Designing a minibinder against Legionella SdhE

The binder covers a patch of SdhE where aromatic rings, methionines and a proline lie among acidic and polar side chains, spread over helices and their adjoining loops. The target is an FAD assembly factor from Legionella, and the sequence here may be one domain of it. A model predicts every structure and binding outcome described below; nothing is measured in an assay.

Target sequence: MITPEQKAKIKWNCRRGMLELDLILNRFLNDGFALLSDEQVINFETLLTYSDPQLYFWLMGQEEPDDEVIAEIVNTVRALHRF

Starting binder, 70 residues: QRAELTRSAFRFLRYLEREARRAKARGSGRSIRKVFKDLRELYRFLERNGLRDDPEIRRLYRRAHRIVQQ

Co-folded model of the target and the binder:
């Protein structure tokens, strides 16, 4: 179960400063985050530890993660993003 | 596909140039180090995707790098 404090930290870590990343991540926070299982929340938190270039190219569909767990959460976030 | 990849690289390079100018204007060592780190990661991306030798990508990359190198 996620606490308000955990959600606030996640929201903070979604602020990357690059418009394209911020739009993708904020849409996910608004429309998809509440649908995640507890395990998926942990995976999303791990995703947010990656650098801005890596997140950008993964979330824009320009590169695929090697790690299957990361690939799954990347695909979940991508599913809510329009091209 | 190649065109989409190139456009994505352009967008990120333009973003890093803006961040480089902002970091230099502020004199923030932490922000400057972040831009260097992101440029290195972007360079690796360009290499593995065959974009390093694109003339416009090279020009934009060098411009961002010069700003933070000063």
């Amino acid at each position: 179960m996620i606490t308000p404090e955990q959600k606030a930290k996640i929201k903070w870590n979604c602020r990357r400063g690059m418009l394209e990343l911020d739009l993708i991540l904020n849409r996910f926070l608004n429309d998809g985050f509440a649908l995640l299982s507890d395990e998926q929340v942990i995976n999303f938190e791990t995703l947010l530890t990656y650098s801005d270039p890596q997140l950008y190219f993964w979330l824009m569909g320009q590169e695929e993660p090697d790690d299957e767990v990361i690939a799954e959460i990347v695909n979940t976030v991508r599913a809510l993003h329009r091209f | 596909q190649r065109a989409e990849l190139t456009r994505s690289a352009f967008r990120f390079l333009r973003y890093l140039e803006r961040e480089a100018r902002r970091a230099k204007a502020r004199g923030s060592g932490r922000s400057i180090r972040k831009v260097f780190k992101d440029l290195r990661e972007l360079y690796r991306f360009l290499e593995r995707n065959g974009l390093r030798d694109d003339p416009e990508i090279r020009r934009l990359y060098r411009r961002a790098h010069r700003i933070v190198q000063q």

The binder meets this patch with two helices. On helix 1, Leu5, Ser8, Arg11, Phe12 and Tyr15 run from target Gln62, past Tyr56, to Gly17 and Met18. On helix 2, Asp38, Glu41, Leu42 and Phe45 cover target Ser51, Pro53 and Phe57, while binder Lys34 and Arg48 form salt bridges with target Asp52 and Glu63, respectively. Each variant is built on and compared with the reference, meaning the best design so far.

1. The predicted grip of the Arg48→Phe variant on the target loosens sharply. Binder Arg48, on helix 2, pairs with target Glu63, whereas the phenylalanine finds no lasting partner. A neutral ring cannot complement a carboxylate, so the lost salt bridge is the likely cause. Arg48 stays.

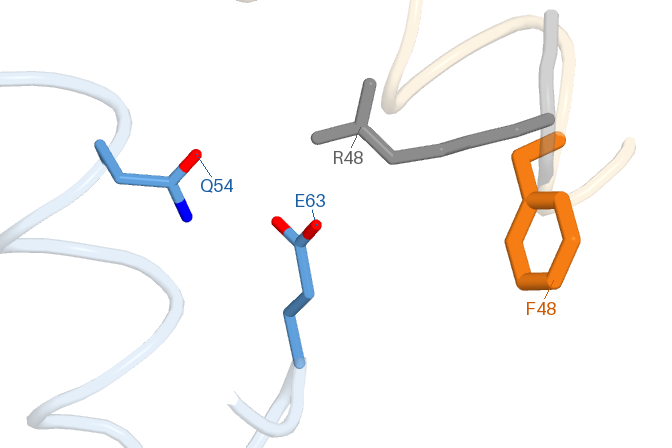
Arg48→Phe beside target Gln54 and Glu63, with the old side chain gray, the new one orange and target residues blue. Each close-up shows one of several predicted models, with close polar atoms joined by dashes; the text follows the consensus of the predictions, so the two can differ.

2. For Phe12→Arg, the result is a large loss in predicted binding. Binder Phe12 extends from helix 1 to rest against target Met18, Asp52, Pro53 and Tyr56. The variant cannot be placed reliably on the target, so its contacts are unknown. Plausibly, burying a charge among these mostly nonpolar neighbors costs too much. Phe12 stays.

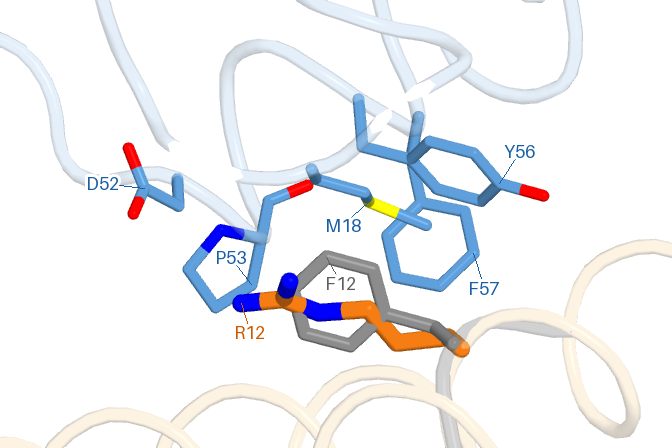
Phe12→Arg, laid onto the earlier design's pose, with target Met18, Asp52, Pro53, Tyr56 and Phe57.

3. Applied to the reference, Tyr15→Phe disfavors predicted binding. Either ring at this helix 1 position lies against target Gly17 and Met18. Only a hydroxyl is removed, and the contacts do not explain why that matters. Tyr15 is retained.

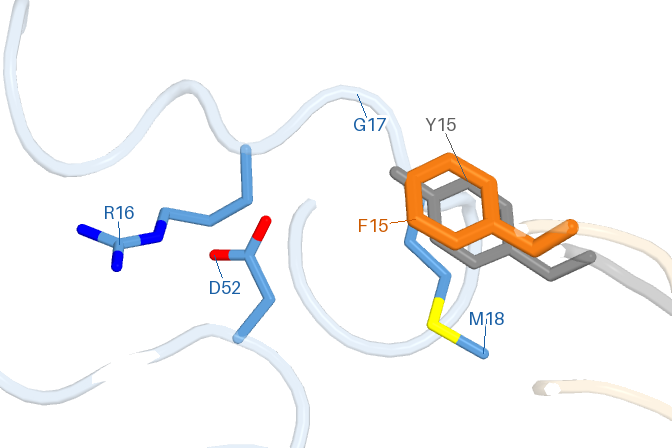
Tyr15→Phe near target Arg16, Gly17, Met18 and Asp52.

4. Modelled engagement of the target by the Lys34→Asn variant wanes steeply. Binder Lys34 reaches from helix 2 to target Asp52, and without it no dependable binding arrangement emerges. Asparagine is shorter and uncharged, so it probably forfeits the salt bridge and may leave the repulsion between binder Asp38 and target Asp52 unbalanced. Lys34 stays.

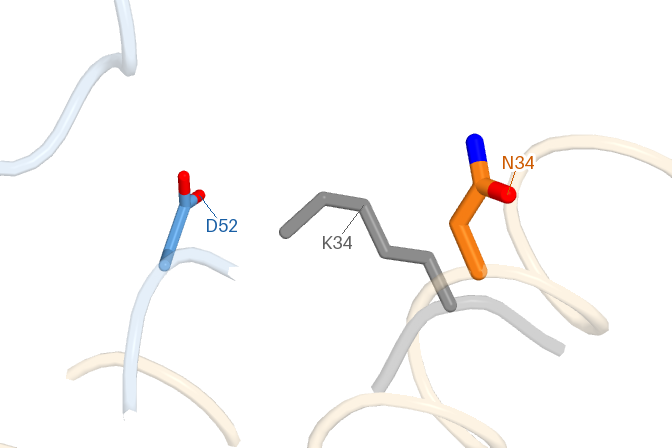
Lys34→Asn with target Asp52.

5. With Ala9→Glu + Lys34→Arg + Leu42→Gly + Asn49→Phe, the predicted grip loosens greatly. In the reference, binder Ala9 grazes target Phe57, Leu42 rests on that ring, Lys34 pairs with target Asp52, and Asn49 brushes target Glu63. The variant's placement is too uncertain to read. Glycine may weaken helix 2, and glutamate may sit badly beside a nonpolar ring, but no single mutation can be blamed. None is kept.

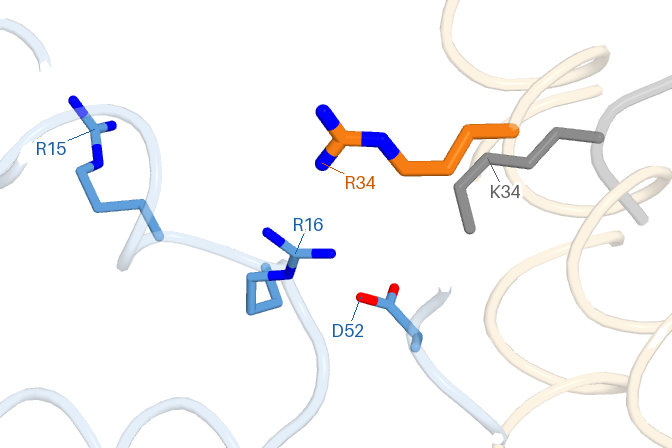
Lys34→Arg near target Arg15, Arg16 and Asp52.

6. For Leu5→Lys, the result is a gain in predicted binding over the reference. Like leucine, lysine on helix 1 lies against target Gln62 and hydrogen-bonds to it through the binder backbone. Binder Phe45 now touches Gln62 too. A flexible, positive side chain may suit this polar edge near target Glu63, though the contacts at position 5 do not establish that. Lys5 is carried forward.

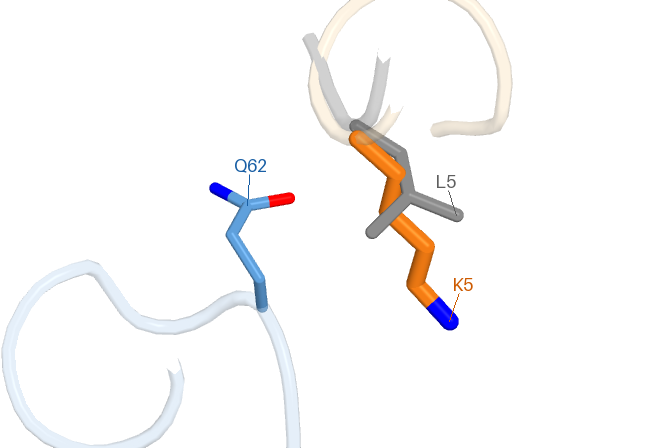
Leu5→Lys beside target Gln62.

7. Applied to the new reference, Phe12→Asn is predicted to be binding-neutral. Asparagine keeps target Pro53 and Tyr56, gives up Met18 and Asp52, and picks up Phe57. Binder Arg11 settles against target Met18 and Tyr56, and Lys5 bonds to the target Gln62 backbone, while binder Glu41 loses its bond to target Ser51. These shifts may cancel out, and a ring appears dispensable here. The reference keeps Phe12.

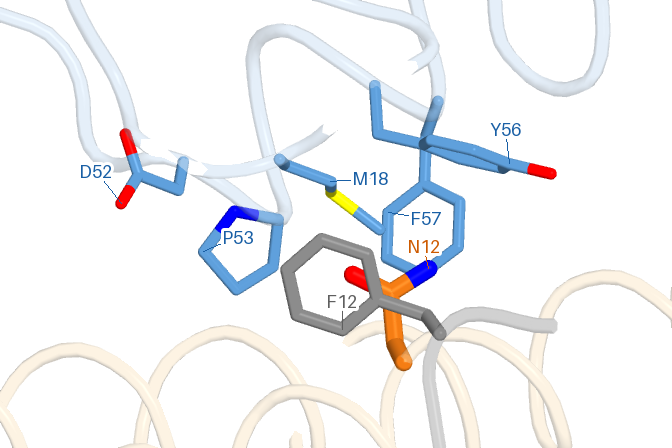
Phe12→Asn among target Met18, Asp52, Pro53, Tyr56 and Phe57.

8. Computed engagement by the Lys5→His variant wanes. Histidine preserves the contacts with target Gln62 and even adds a hydrogen bond to its backbone, so the contacts do not account for the loss. One possibility is charge, since both leucine and the mostly neutral histidine fare worse than lysine. Lys5 stays.

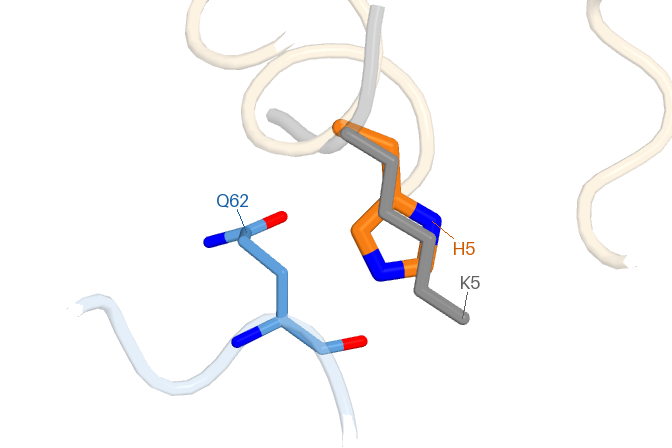
Lys5→His beside target Gln62.

9. The predicted grip of the Phe45→Tyr variant neither tightens nor loosens. From helix 2, either ring covers target Phe57, Gln62 and Glu63, so the hydroxyl seems to be accommodated. Binder Phe12 gains contact with target Phe57, and binder Asn49 bonds to target Glu63, without evident benefit. Phe45 is retained.

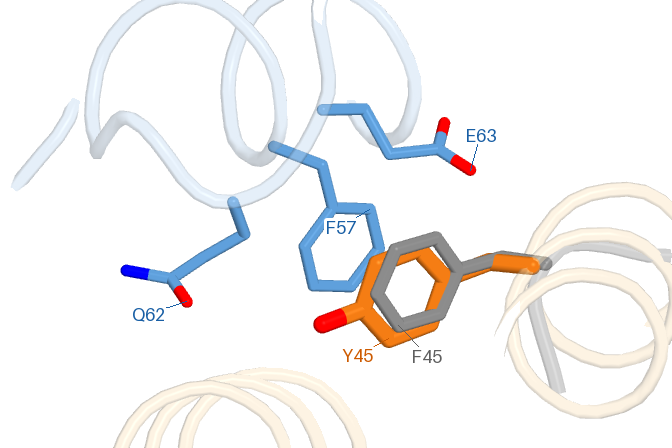
Phe45→Tyr with target Phe57, Gln62 and Glu63.

10. For Glu41→Asp, the result is a loss in predicted binding. Both acids on helix 2 hydrogen-bond to target Ser51 and touch Pro53, but in the variant binder Ser8 no longer rests against target Tyr56. Perhaps holding the same bond with a shorter side chain shifts the binder's seating. Glu41 stays.

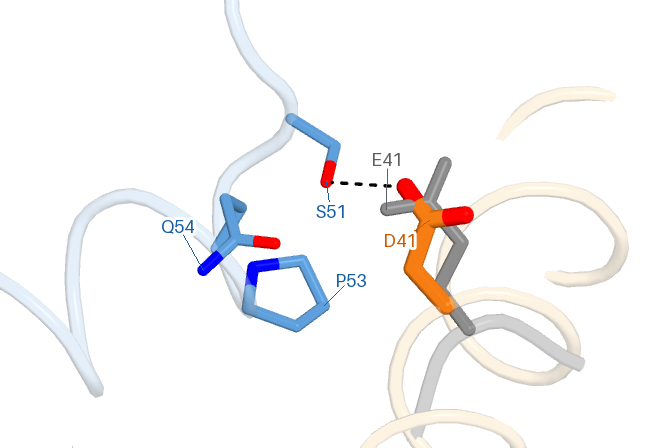
Glu41→Asp near target Ser51, Pro53 and Gln54.

11. Applied together, Arg11→Phe + Lys34→Glu + Lys37→Arg + Phe45→Ala disfavor predicted binding. Binder position 11 trades a hydrogen bond to target Tyr56 for a glancing touch, 34 loses target Asp52, 37 no longer brushes target Ser51, and 45 keeps only target Phe57. Among other shifts, binder Glu41 releases target Ser51, and binder Arg30 takes over the salt bridge to target Asp52. That replacement may explain why the loss is milder than with Lys34→Asn. The set is dropped.

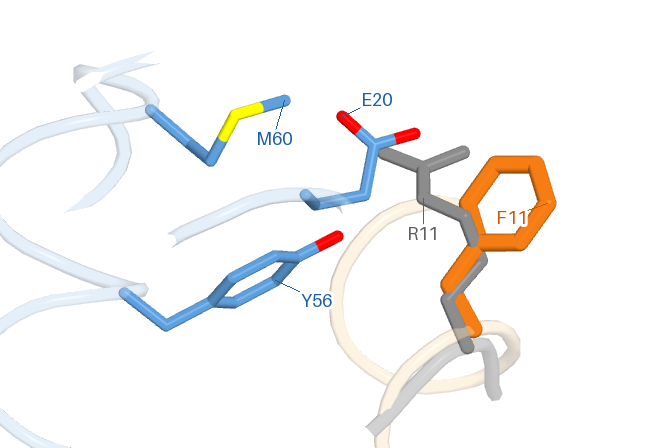
Arg11→Phe with target Glu20, Tyr56 and Met60.

12. Modelled engagement by the Ser8→His variant intensifies. Binder Ser8, on helix 1, bonds to target Tyr56 through its backbone and touches Tyr56, Phe57 and Gln62. Histidine bonds through its side chain and also reaches target Met60, suggesting that a larger polar ring fills the space better. Binder Glu4 and Lys5 gain hydrogen bonds to target Gln62 as Phe45 leaves it, and binder Arg11 meets target Met18. His8 joins the reference.

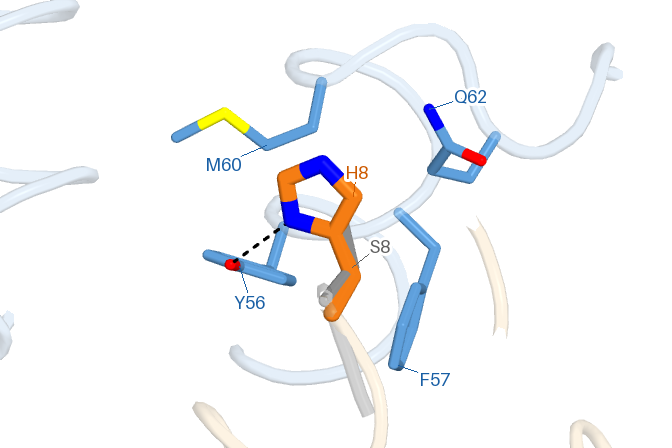
Ser8→His among target Tyr56, Phe57, Met60 and Gln62.

13. With Tyr15→Phe + Glu19→Gln + Ser28→Asp + Val68→Ala, the predicted grip stays about the same. Binder Phe15 touches target Gly17 and Met18, where Tyr15 now touches only Met18. Binder positions 19 (helix 1), 28 (a loop) and 68 (helix 3) make no sustained target contact before or after. Either these companions or the changed reference could mask the earlier cost of Phe15. None is adopted.

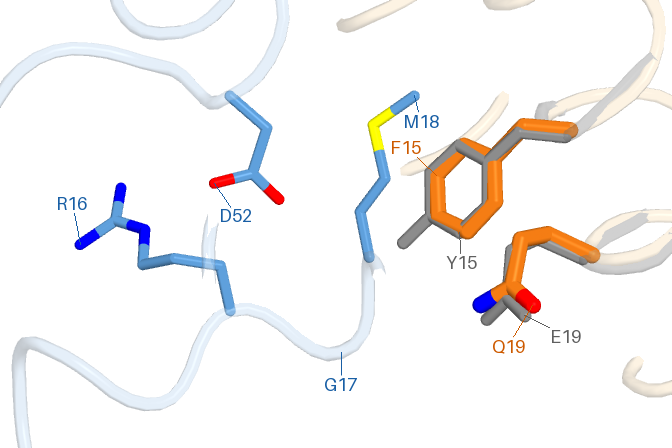
Tyr15→Phe + Glu19→Gln, shown with target Arg16, Gly17, Met18 and Asp52.

14. For Thr6→Ile, the result is parity with the reference in predicted binding. Although it lies on helix 1, binder position 6 has no stable target contact with either side chain. Binder Glu4 loses its bond to target Gln62, and binder Arg11 leaves target Met18, apparently at little cost. Thr6 stays.

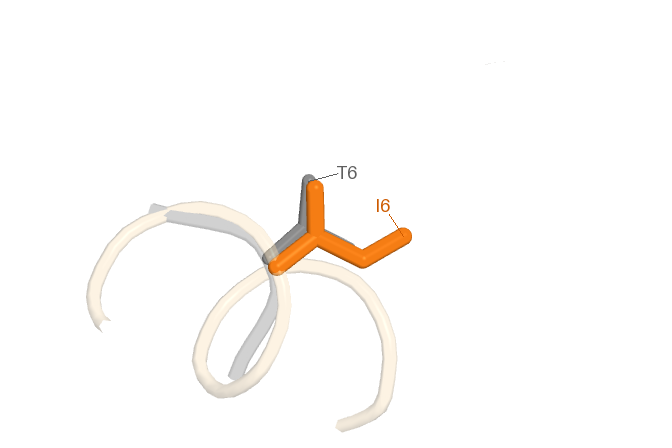
Thr6→Ile, with no target residue close enough to be drawn.

15. Applied to the reference, Phe12→Met + Tyr15→Trp + Leu42→Thr + Arg52→Asp favors predicted binding. Binder Met12 keeps target Met18, Pro53 and Tyr56 and exchanges Asp52 for Phe57. Binder Trp15 spreads beyond target Met18 to Gly17 and Asp52 and hydrogen-bonds to the Gly17 backbone. Binder Thr42 still meets target Phe57, while the binder's own position 52, in a loop, stays off the interface. Elsewhere, binder Phe45 regains target Gln62, and binder Lys5, His8 and Glu41 lose some packing. A broad indole with a hydrogen-bond donor beside a pliable methionine could explain the gain, but no mutation is isolated. All four are carried forward.

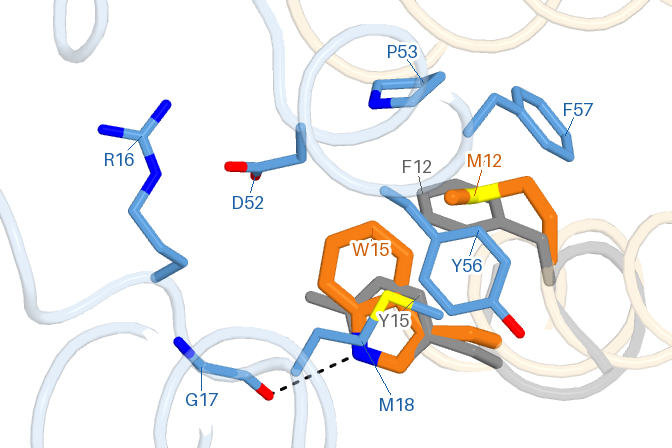
Phe12→Met + Tyr15→Trp with target Gly17, Met18, Asp52, Pro53, Tyr56 and Phe57.

16. Computed engagement by the Glu4→Arg + Arg11→Glu + Phe45→Leu + Arg48→Lys variant wanes sharply. Binder position 4 loses its hydrogen bond to target Gln62 and only skims the surface. Binder Arg11 by now forms a salt bridge with target Glu20, so Glu11 puts like charges together. Binder Leu45 keeps target Phe57 but moves from Gln62 and Glu63 to Pro53 and Gln54, while binder Lys48 preserves the Glu63 salt bridge. Binder Met12 and Thr42 both lose target Phe57. The charge reversal is a plausible contributor, though the effects cannot be separated. The reference stands.

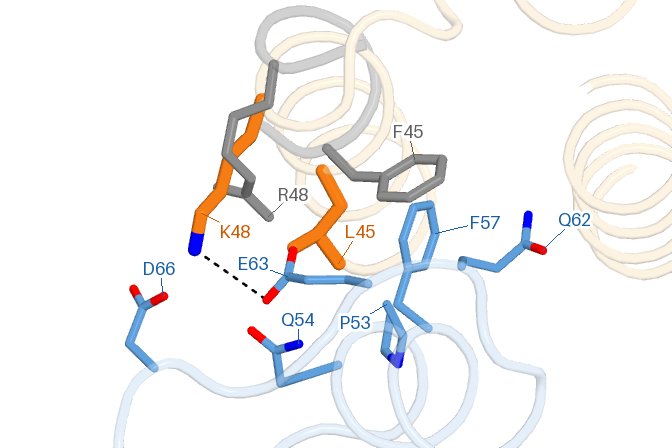
Phe45→Leu + Arg48→Lys with target Pro53, Gln54, Phe57, Gln62 and Glu63.

The best design overall is variant 15, which carries Leu5→Lys + Ser8→His + Phe12→Met + Tyr15→Trp + Leu42→Thr + Arg52→Asp. Its predicted binding is far better than that of the starting design, and its interface is modelled with confidence.

Final binder: QRAEKTRHAFRMLRWLEREARRAKARGSGRSIRKVFKDLRETYRFLERNGLDDDPEIRRLYRRAHRIVQQ

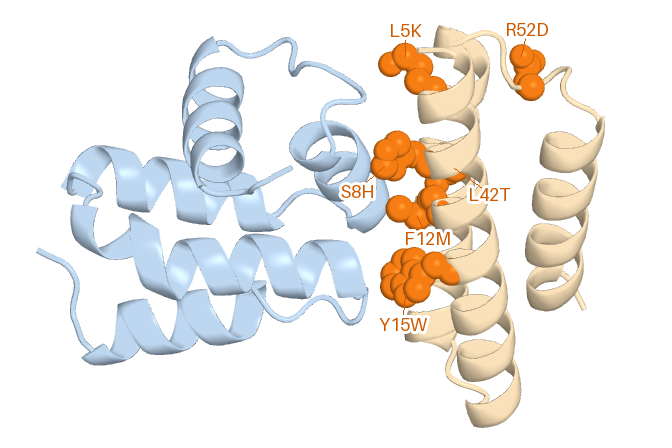
The whole final complex, with the target pale blue, the binder pale orange and side chains that differ from the start as orange spheres.

Against this surface, the predictions favor positive binder side chains opposite the target's acids: Lys34 at Asp52, Arg48 at Glu63 and, on weaker evidence, Arg11 at Glu20. They also favor lysine at binder position 5 beside target Gln62, histidine at 8 to bond with target Tyr56 and reach Met60, and the longer glutamate at 41 opposite target Ser51.

Over the nonpolar part of the patch, binder position 45 accepts phenylalanine or tyrosine against target Phe57, and position 12 accepts varied uncharged side chains against target Pro53 and Tyr56. Binder Met12 and Trp15, the latter covering target Gly17 and Met18, are favored as part of a combination. The predictions argue most strongly against removing the salt bridges at binder positions 34 and 48 or placing arginine at 12. Less directly, they discourage shrinking binder position 45 or setting an acid opposite target Glu20.